# Designing a nanobody against a heterokaryon incompatibility protein

The target is a heterokaryon incompatibility domain-containing protein from leotiomyceta, or possibly one domain of it.

Target sequence: MSFKYDTLDPNQRQIRLLSIHRSIVGRGPIHCSLHTVSLDDSPEFEAISYVWGTEDATEHIFLDGNAFYVKPNVAKALYQLRRKSRRRIVWVDTICINQCDIDERNTQVPLMATIYTTAD

Starting nanobody, numbered sequentially along the chain: QVQLVESGGGSVQAGGSLRLSCAASGNISSIFQIGWFRQAPGKEREGVAALLWSNGDTYYADSVKGRFTVSLDNAKNTVYLQMNSLKPEDTALYYCAALAIPESDSPPLGGDDFYWGQGTQVTVSA

The two are predicted to dock like this:
């Protein structure tokens, strides 16, 4: 089964946040879970503001137990955050927005300024 | 809540073998990863072997790779650590640890929780 996004409710200002899980042995692959939250609940998270470039999404992570392909720079950022970030709760547009859903993109992209100003 | 009960520690001469067991109970569905830490006197606790609950993939610290094997019996919810070719530097208190992820539609949690066993002593004499 491939990964599938749950629906966001734009009337509730919902976004997805990514939890990066710890590892008992520090070199395991990246495992993450997605969580839907409302911006109105004052969630605590870091937003990744990085220009990901034009490289193909050739690296995989596990998202809710499923392989999910990301650009190498995204994977590198997630490895660093797994080591360094106290919370390991992040927003990253290429993962937290369903890029194949045009209606979702139309409601999520306008929220991006708010997401970055709400982030830690 | 997850409870972990270890067994199998003891004393052995260098070159010998031991097998540790860790029975998991409670909210098993929340377990994402399970494995073993060890702590030698005067040193920090270190992760030595781990198993991903969902697919059985295993990971090892360099110091034990090739000598230690972690495995899971799904029917018994029991994780084993087979320790072969033991060395005096493997002497430590060994802890079973489970990494749990609570299921929630609420705001995200501040991270994963570790659950720990009581520890079992492994002593390897020269």
């Amino acid at each position: 089964m491939s990964f599938k996004y749950d629906t966001l409710d734009p009337n509730q200002r919902q976004i997805r946040l990514l939890s990066i899980h710890r590892s008992i042995v520090g070199r395991g692959p990246i495992h993450c879970s997605l969580h839907t939250v409302s911006l109105d609940d004052s969630p605590e998270f870091e937003a990744i503001s990085y220009v990901w470039g034009t490289e193909d999404a050739t690296e995989h992570i596990f998202l809710d137990g499923n392989a999910f392909y990301v650009k190498p720079n995204v994977a590198k950022a997630l490895y660093q955050l797994r080591r360094k970030s106290r919370r390991r709760i992040v927003w990253v547009d290429t993962i937290c927005i369903n890029q194949c859903d045009i209606d979702e993109r139309n409601t999520q992209v306008p929220l991006m300024a708010t997401i970055y100003t709400t982030a830690d | 809540q997850v409870q972990l009960v270890e067994s199998g520690g003891g004393s052995v001469q260098a070159g010998g073998s031991l097998r540790l067991s860790c029975a998991a109970s409670g909210n098993i569905s929340s377990i994402f990863q399970i494995g073993w830490f060890r702590q030698a006197p005067g040193k920090e606790r270190e992760g030595v072997a781990a198993l991903l609950w969902s697919n059985g993939d295993t990971y090892y610290a360099d110091s034990v790779k090739g000598r230690f094997t972690v495995s899971l019996d799904n029917a018994k919810n029991t994780v084993y650590l087979q320790m072969n070719s033991l060395k005096p530097e493997d002497t430590a208190l060994y802890y079973c640890a489970a990494l749990a992820i609570p299921e929630s539609d609420s705001p995200p949690l501040g991270g994963d929780d570790f659950y720990w066993g009581q520890g079992t002593q492994v002593t390897v004499s020269a």

All structures and binding outcomes here are computed predictions, not measurements.

## Around the target's H21–H31 loop

The first variant, G35→R/L99→N, is predicted to be very damaging relative to the reference, meaning the best design so far. Binder G35 in CDR1 grazes target I24, and L99 in CDR3 rests against target R22. After the replacements, the nanobody has no reliable modelled position. Arginine may crowd I24 and asparagine gives up a nonpolar surface, but their effects cannot be separated.

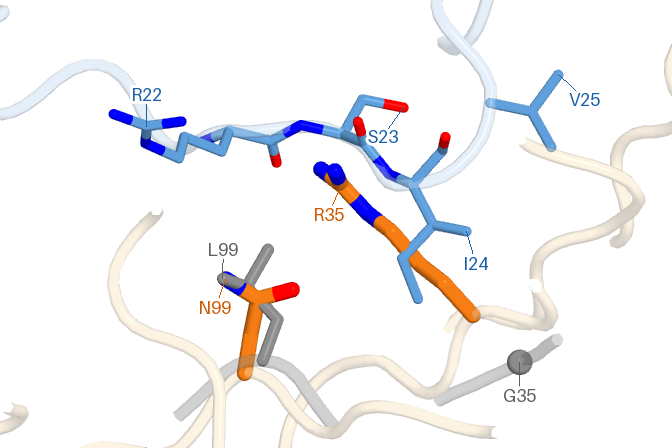
G35→R/L99→N laid onto the earlier pose near target R22, S23, I24 and V25, with old side chains gray, new ones orange and target residues blue. The close-ups each come from a single predicted structure, whose polar contacts are dashed; the description keeps to bonds found in a majority of the models.

With A50→L/P108→G, computed binding goes down sharply. Binder A50 in CDR2 sits against target I24, while P108 in CDR3 has no lasting contact. The variant yields no trustworthy complex, perhaps because leucine needs more room than alanine or because glycine loosens CDR3.

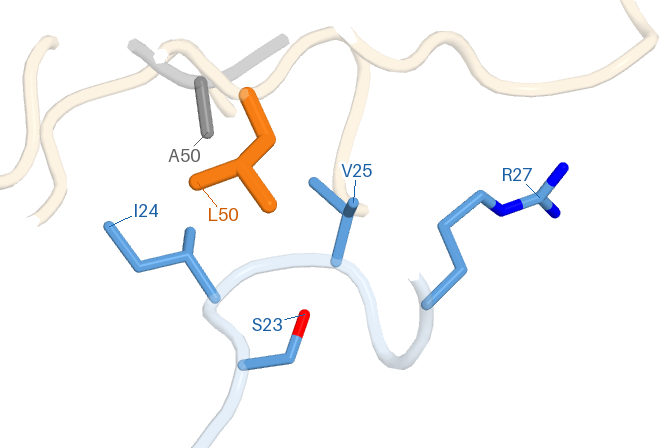
A50→L beside target S23, I24, V25 and R27.

A50→I/D112→S is expected to hurt badly. It puts a branched side chain next to target I24 and removes the CDR3 aspartate that touches and hydrogen-bonds to target H21. No convincing binding mode remains, and either replacement could be responsible.

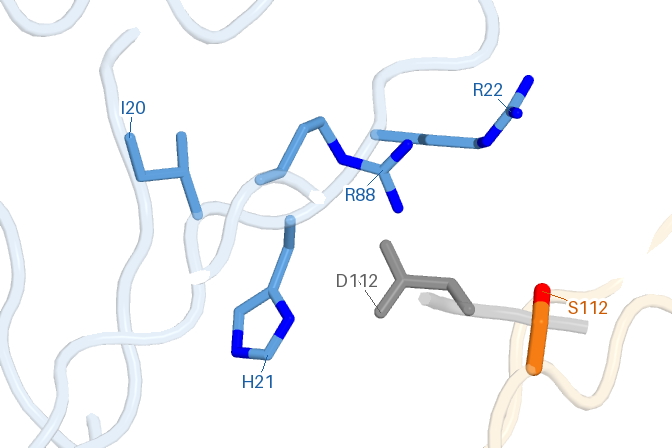
D112→S laid onto the earlier pose near target I20, H21, R22 and R88.

Predicted affinity increases with Q33→E/L52→I, which becomes the reference. In CDR1, glutamate keeps glutamine's contact with target I24 and the hydrogen bond to its backbone. In CDR2, residue 52 shifts from target H31 to P29, a good nonpolar partner for isoleucine.

Elsewhere, binder L99 picks up target H21 and H31, and binder P107 reaches target H35, while binder F32 leaves target H21. The gain may come from this resettling, and neither replacement can claim it alone.

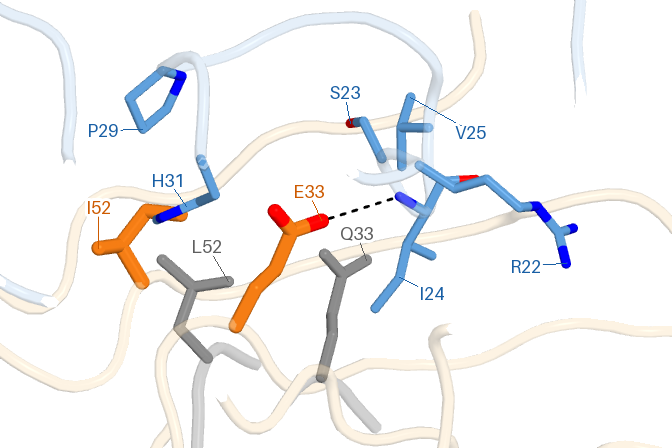
Q33→E/L52→I with target R22, S23, I24, V25, P29 and H31.

G35→A on its own sends computed binding far down. The binder's glycine only brushes target I24, yet one added methyl group leaves the complex without a dependable pose. Like the earlier arginine variant, this suggests that the position has no room for a side chain, or needs glycine's backbone freedom.

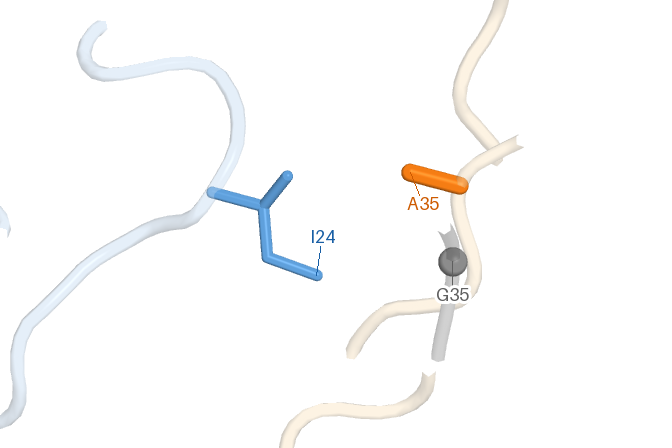
G35→A next to target I24.

## CDR1, CDR2 and the base of CDR3

F32→G is predicted to be tolerated, with no real gain, so the reference stays. The CDR1 phenylalanine lies against target H31, D64 and G65, whereas glycine only skims H31. New contacts may compensate: binder E33 meets target S23, I52 meets target F62 and P102 meets target H21. Meanwhile, binder P107 and L109 let go of target H35 and I89, respectively.

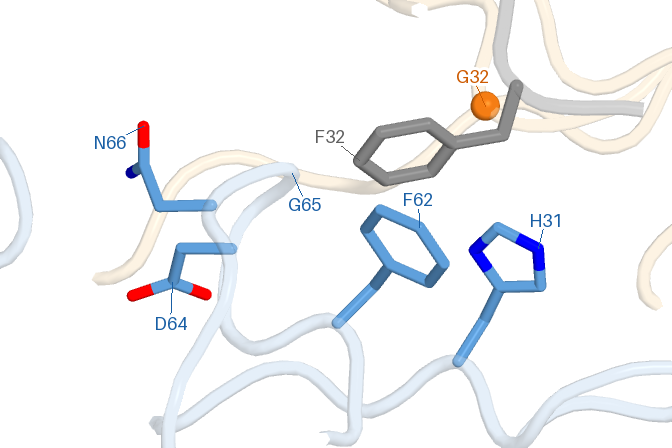
F32→G with target H31, F62, D64, G65 and N66.

Predicted affinity is about unchanged by G111→F, which is not kept. This CDR3 glycine just reaches target R87, and the new ring finds no consistent partner. Binder D113 loses its hold on target H21 and R22, but binder K65 no longer sits near the like charge of target R27, so the effects may cancel.

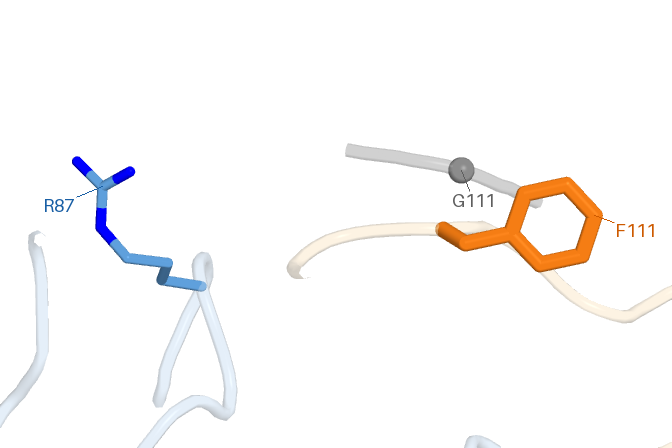
G111→F near target R87.

E33→R is expected to hurt severely. The binder's glutamate lies against target I24 and bonds to its backbone, while the arginine variant cannot be placed with confidence. Glutamine and glutamate can both accept a hydrogen bond through their side chains. Arginine is a longer donor, and its positive charge may be unwelcome near target R22 and R27.

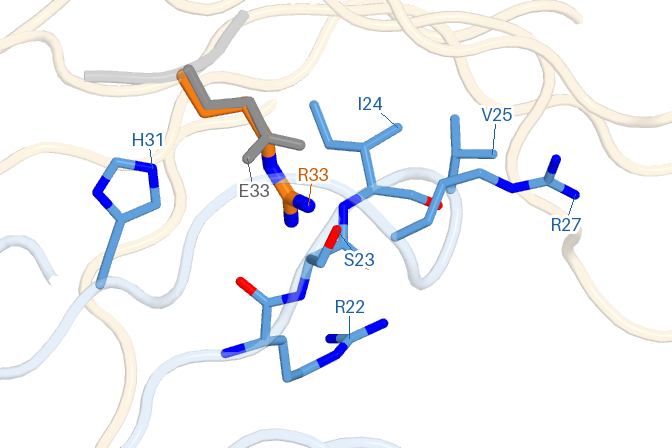
E33→R laid onto the earlier pose near target R22, S23, I24, V25, R27 and H31.

For E33→F/G111→L, computed binding again goes down steeply, and no reliable pose emerges. Phenylalanine cannot make the binder glutamate's hydrogen bond to target I24. Since binder position 111, near target R87, has already accepted a large residue, position 33 is the likelier cause.

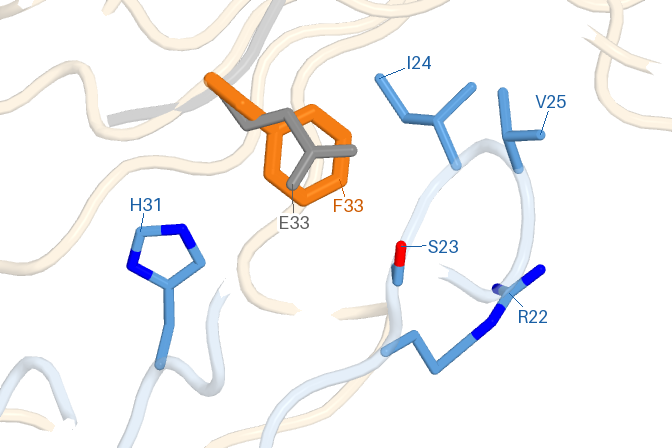
E33→F laid onto the earlier pose near target R22, S23, I24, V25 and H31.

A50→V/Y59→H, both in CDR2, is predicted to be damaging. Valine keeps the contact with target I24 and adds V25. However, the binder's tyrosine covers target V25, G28 and P29, and the smaller histidine meets only R27. The salt bridge from binder framework D62 to target R27 also disappears. These losses plausibly outweigh valine's extra reach, though valine may itself help cause them.

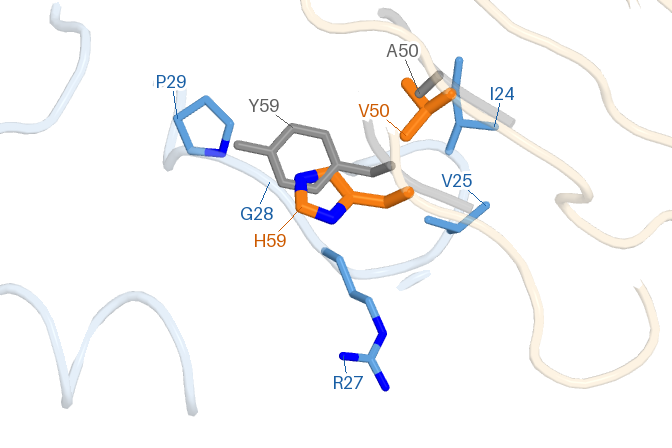
A50→V/Y59→H with target I24, V25, R27, G28 and P29.

## The middle of CDR3

E103→P/G110→Y is expected to help, and both replacements are carried forward. Binder position 103 has no stable target contact before or after. At 110, a glycine that scarcely reaches target R87 becomes a tyrosine that lies against target E44, R87 and I89 and hydrogen-bonds to the E44 backbone. A broad ring with a polar tip suits this mixed surface.

Binder P102 also settles onto target H21, S33 and H35, while binder P107, L109 and D113 give up contacts. Tyrosine offers the more visible explanation, but the new proline could contribute by stiffening the loop.

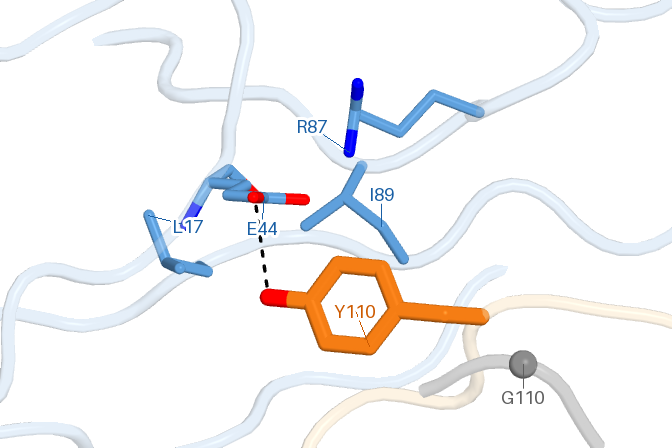
G110→Y with target L17, E44, R87 and I89.

L109→I is predicted to be advantageous and joins the reference. The binder's leucine lightly touches target S19, H21, R87 and I89, and isoleucine just grazes S19 and I89. The contacts do not explain the improvement.

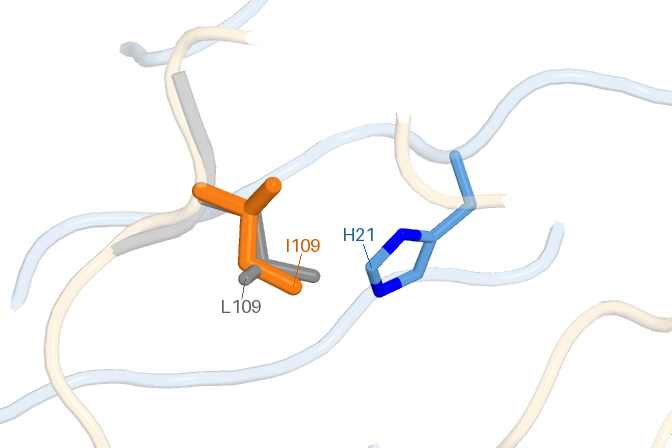
L109→I near target H21.

Predicted affinity decreases with P108→D. In the current reference, this binder proline nestles against target H35, V37 and I89, whereas aspartate makes only a glancing contact with target R87. A charged side chain probably suits that largely nonpolar patch poorly, and the loop loses proline's rigidity. Binder I109 gains contacts with target H35 and R87, but binder P102 comes away from target H21 and S33, and I101 from target G65.

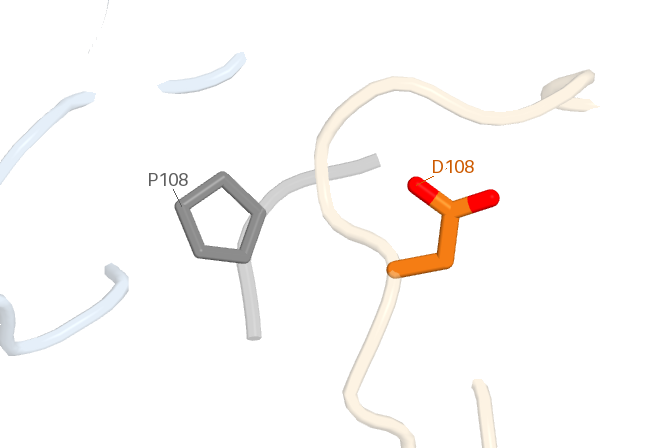
P108→D with the old binder laid onto the new pose, where no target residue is close enough to be drawn.

## CDR3 and the neighboring loops

Computed binding goes down with F32→G/P108→D. Binder F32, which now touches target P29, H31 and F62, gives way to a glycine that barely reaches H31. Aspartate again abandons target H35, V37 and I89, and the backbone hydrogen bonds from binder S106 and P107 to target H35 vanish. The separate results for these replacements point to P108→D as the main cost, which a new bond from binder S104 to target D6 does not repay.

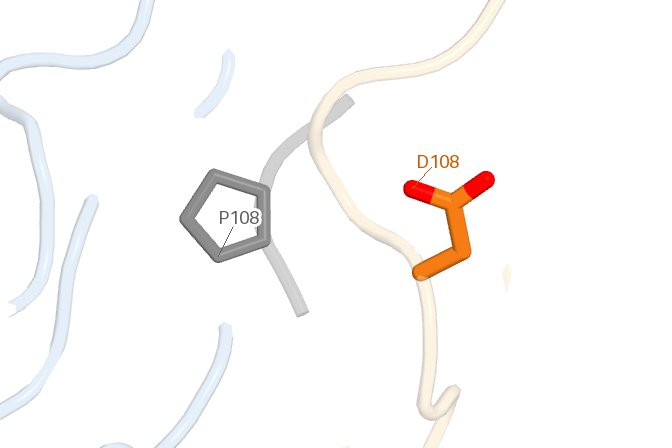
P108→D in this double variant, with the old binder laid onto the new pose and no target residue near enough to be drawn.

L99→H/P107→H is expected to hurt greatly. Binder L99 spans target H21 and H31, but histidine retains only H21. At binder position 107, the backbone hydrogen bond to target H35 fades to a slight touch. Binder P102 also leaves target H21 and S33. Despite new contacts at target L17, H31 and R87, CDR3 seems to fit less well, and the loss cannot be assigned to one histidine.

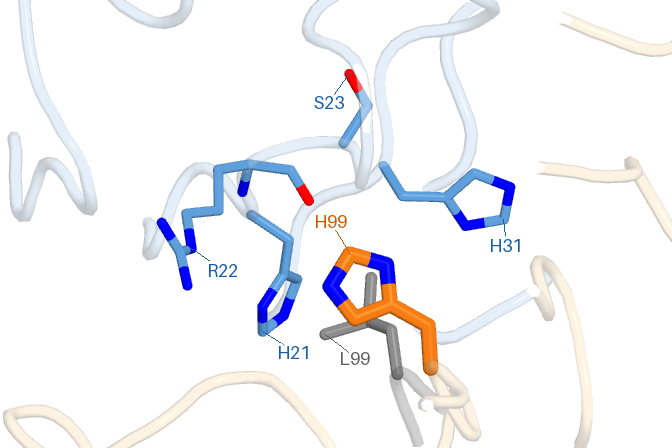
L99→H with target H21, R22, S23 and H31.

F32→G/A100→V leaves predicted affinity roughly level and is not adopted. Removing the binder's ring costs its packing on target P29, H31 and F62, and valine loses alanine's faint contact with H31. Binder E33 now hydrogen-bonds to target H31, I52 reaches target F62 and S104 bonds to target D6, while I101 and P107 lose contacts. Once more, neighbors appear to cover for the missing phenylalanine.

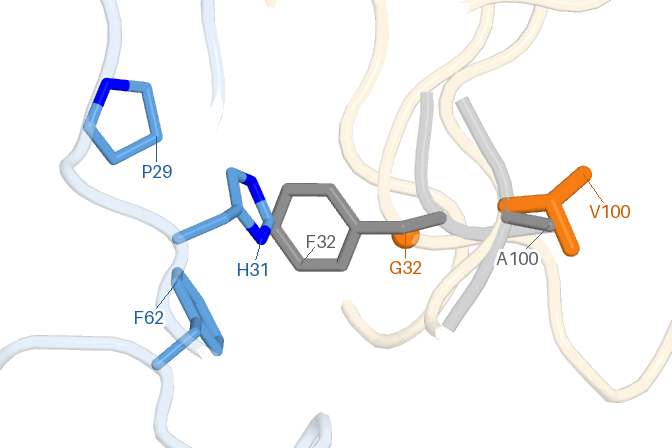
F32→G/A100→V with target P29, H31 and F62.

The CDR1 pair F32→M/I34→F is predicted to be damaging. Methionine keeps target H31 and trades P29 and F62 for G65, while binder residue 34 only brushes target I24 in either form. Binder K65 comes close to the like-charged target R27, and binder P108 slips off target V37, although CDR3 gains polar contacts with target R87. Because position 32 tolerates even glycine, the larger residue at 34 may be distorting the fit, but it is not tested alone.

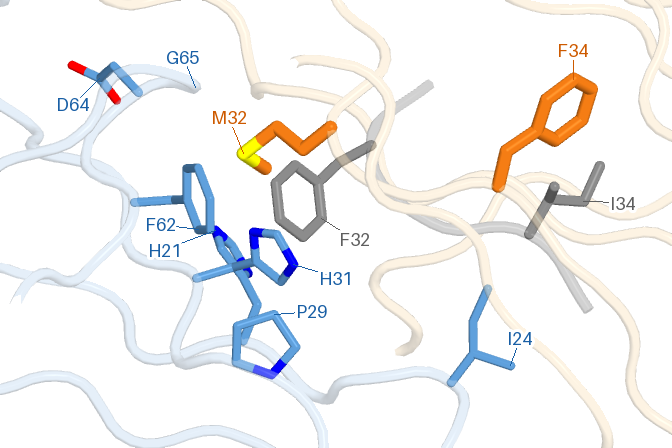
F32→M/I34→F with target H21, I24, P29, H31, F62, D64 and G65.

With A50→I alone, computed binding goes down drastically. The binder's alanine fits against target I24, and isoleucine leaves no credible pose. This time the replacement is isolated, which supports a size limit: the valine variant still docks, though less favorably, and no variant with leucine or isoleucine here does.

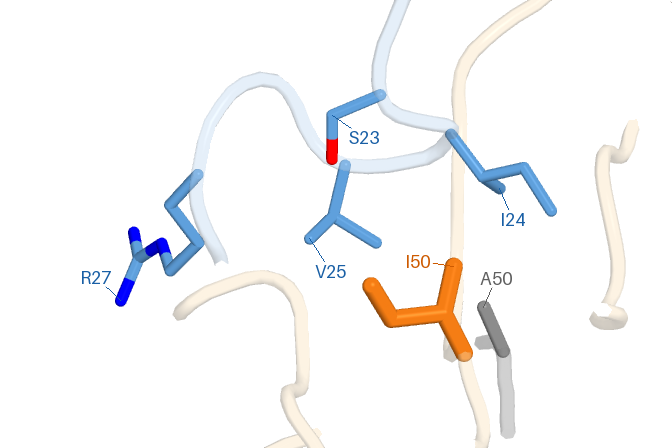
A50→I beside target S23, I24, V25 and R27.

## The whole interface

The best design carries Q33→E/L52→I/E103→P/L109→I/G110→Y. Its predicted affinity is far higher than that of the starting nanobody, and its modelled interface is moderately confident.

Final sequence: QVQLVESGGGSVQAGGSLRLSCAASGNISSIFEIGWFRQAPGKEREGVAALIWSNGDTYYADSVKGRFTVSLDNAKNTVYLQMNSLKPEDTALYYCAALAIPPSDSPPIYGDDFYWGQGTQVTVSA

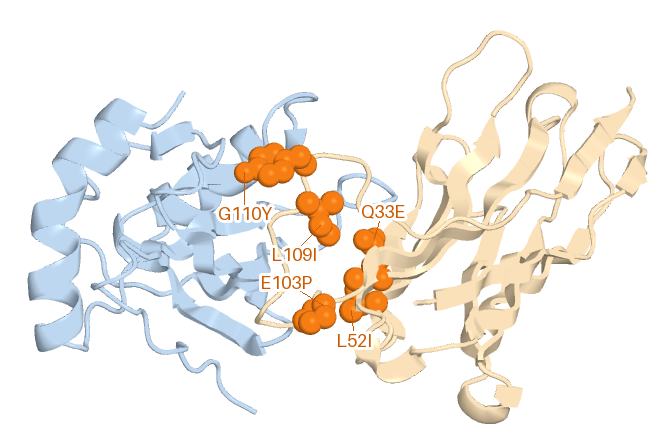
The final complex, with the target pale blue, the binder pale orange and side chains that differ from the start as orange spheres.

The predictions favor a close fit around target I24, which is surrounded by binder E33, F37, A50 and F114. They call for glycine at binder position 35, a small alanine at 50 and a hydrogen-bond acceptor such as glutamate at 33. Alongside, the preferred design has binder Y59 across target V25 to P29, I52 on target P29 and an acidic D62 paired with target R27.

In CDR3, the predictions favor nonpolar side chains on the target's histidines: binder L99 against H21 and H31, P102 against H21, S33 and H35, and P108 on the H35, V37 and I89 patch. The backbone of binder S106 and P107 bonds to target H35, while binder D112 and D113 give target R22 and H21 polar partners. Tyrosine at binder position 110 extends the interface to target E44, and isoleucine is preferred to leucine at 109.

Binder positions 32 and 111 appear more forgiving. The predictions argue against any side chain at 35, bulk at 50, arginine or an aromatic ring at 33, aspartate at 108, and histidines at 99 and 107 together.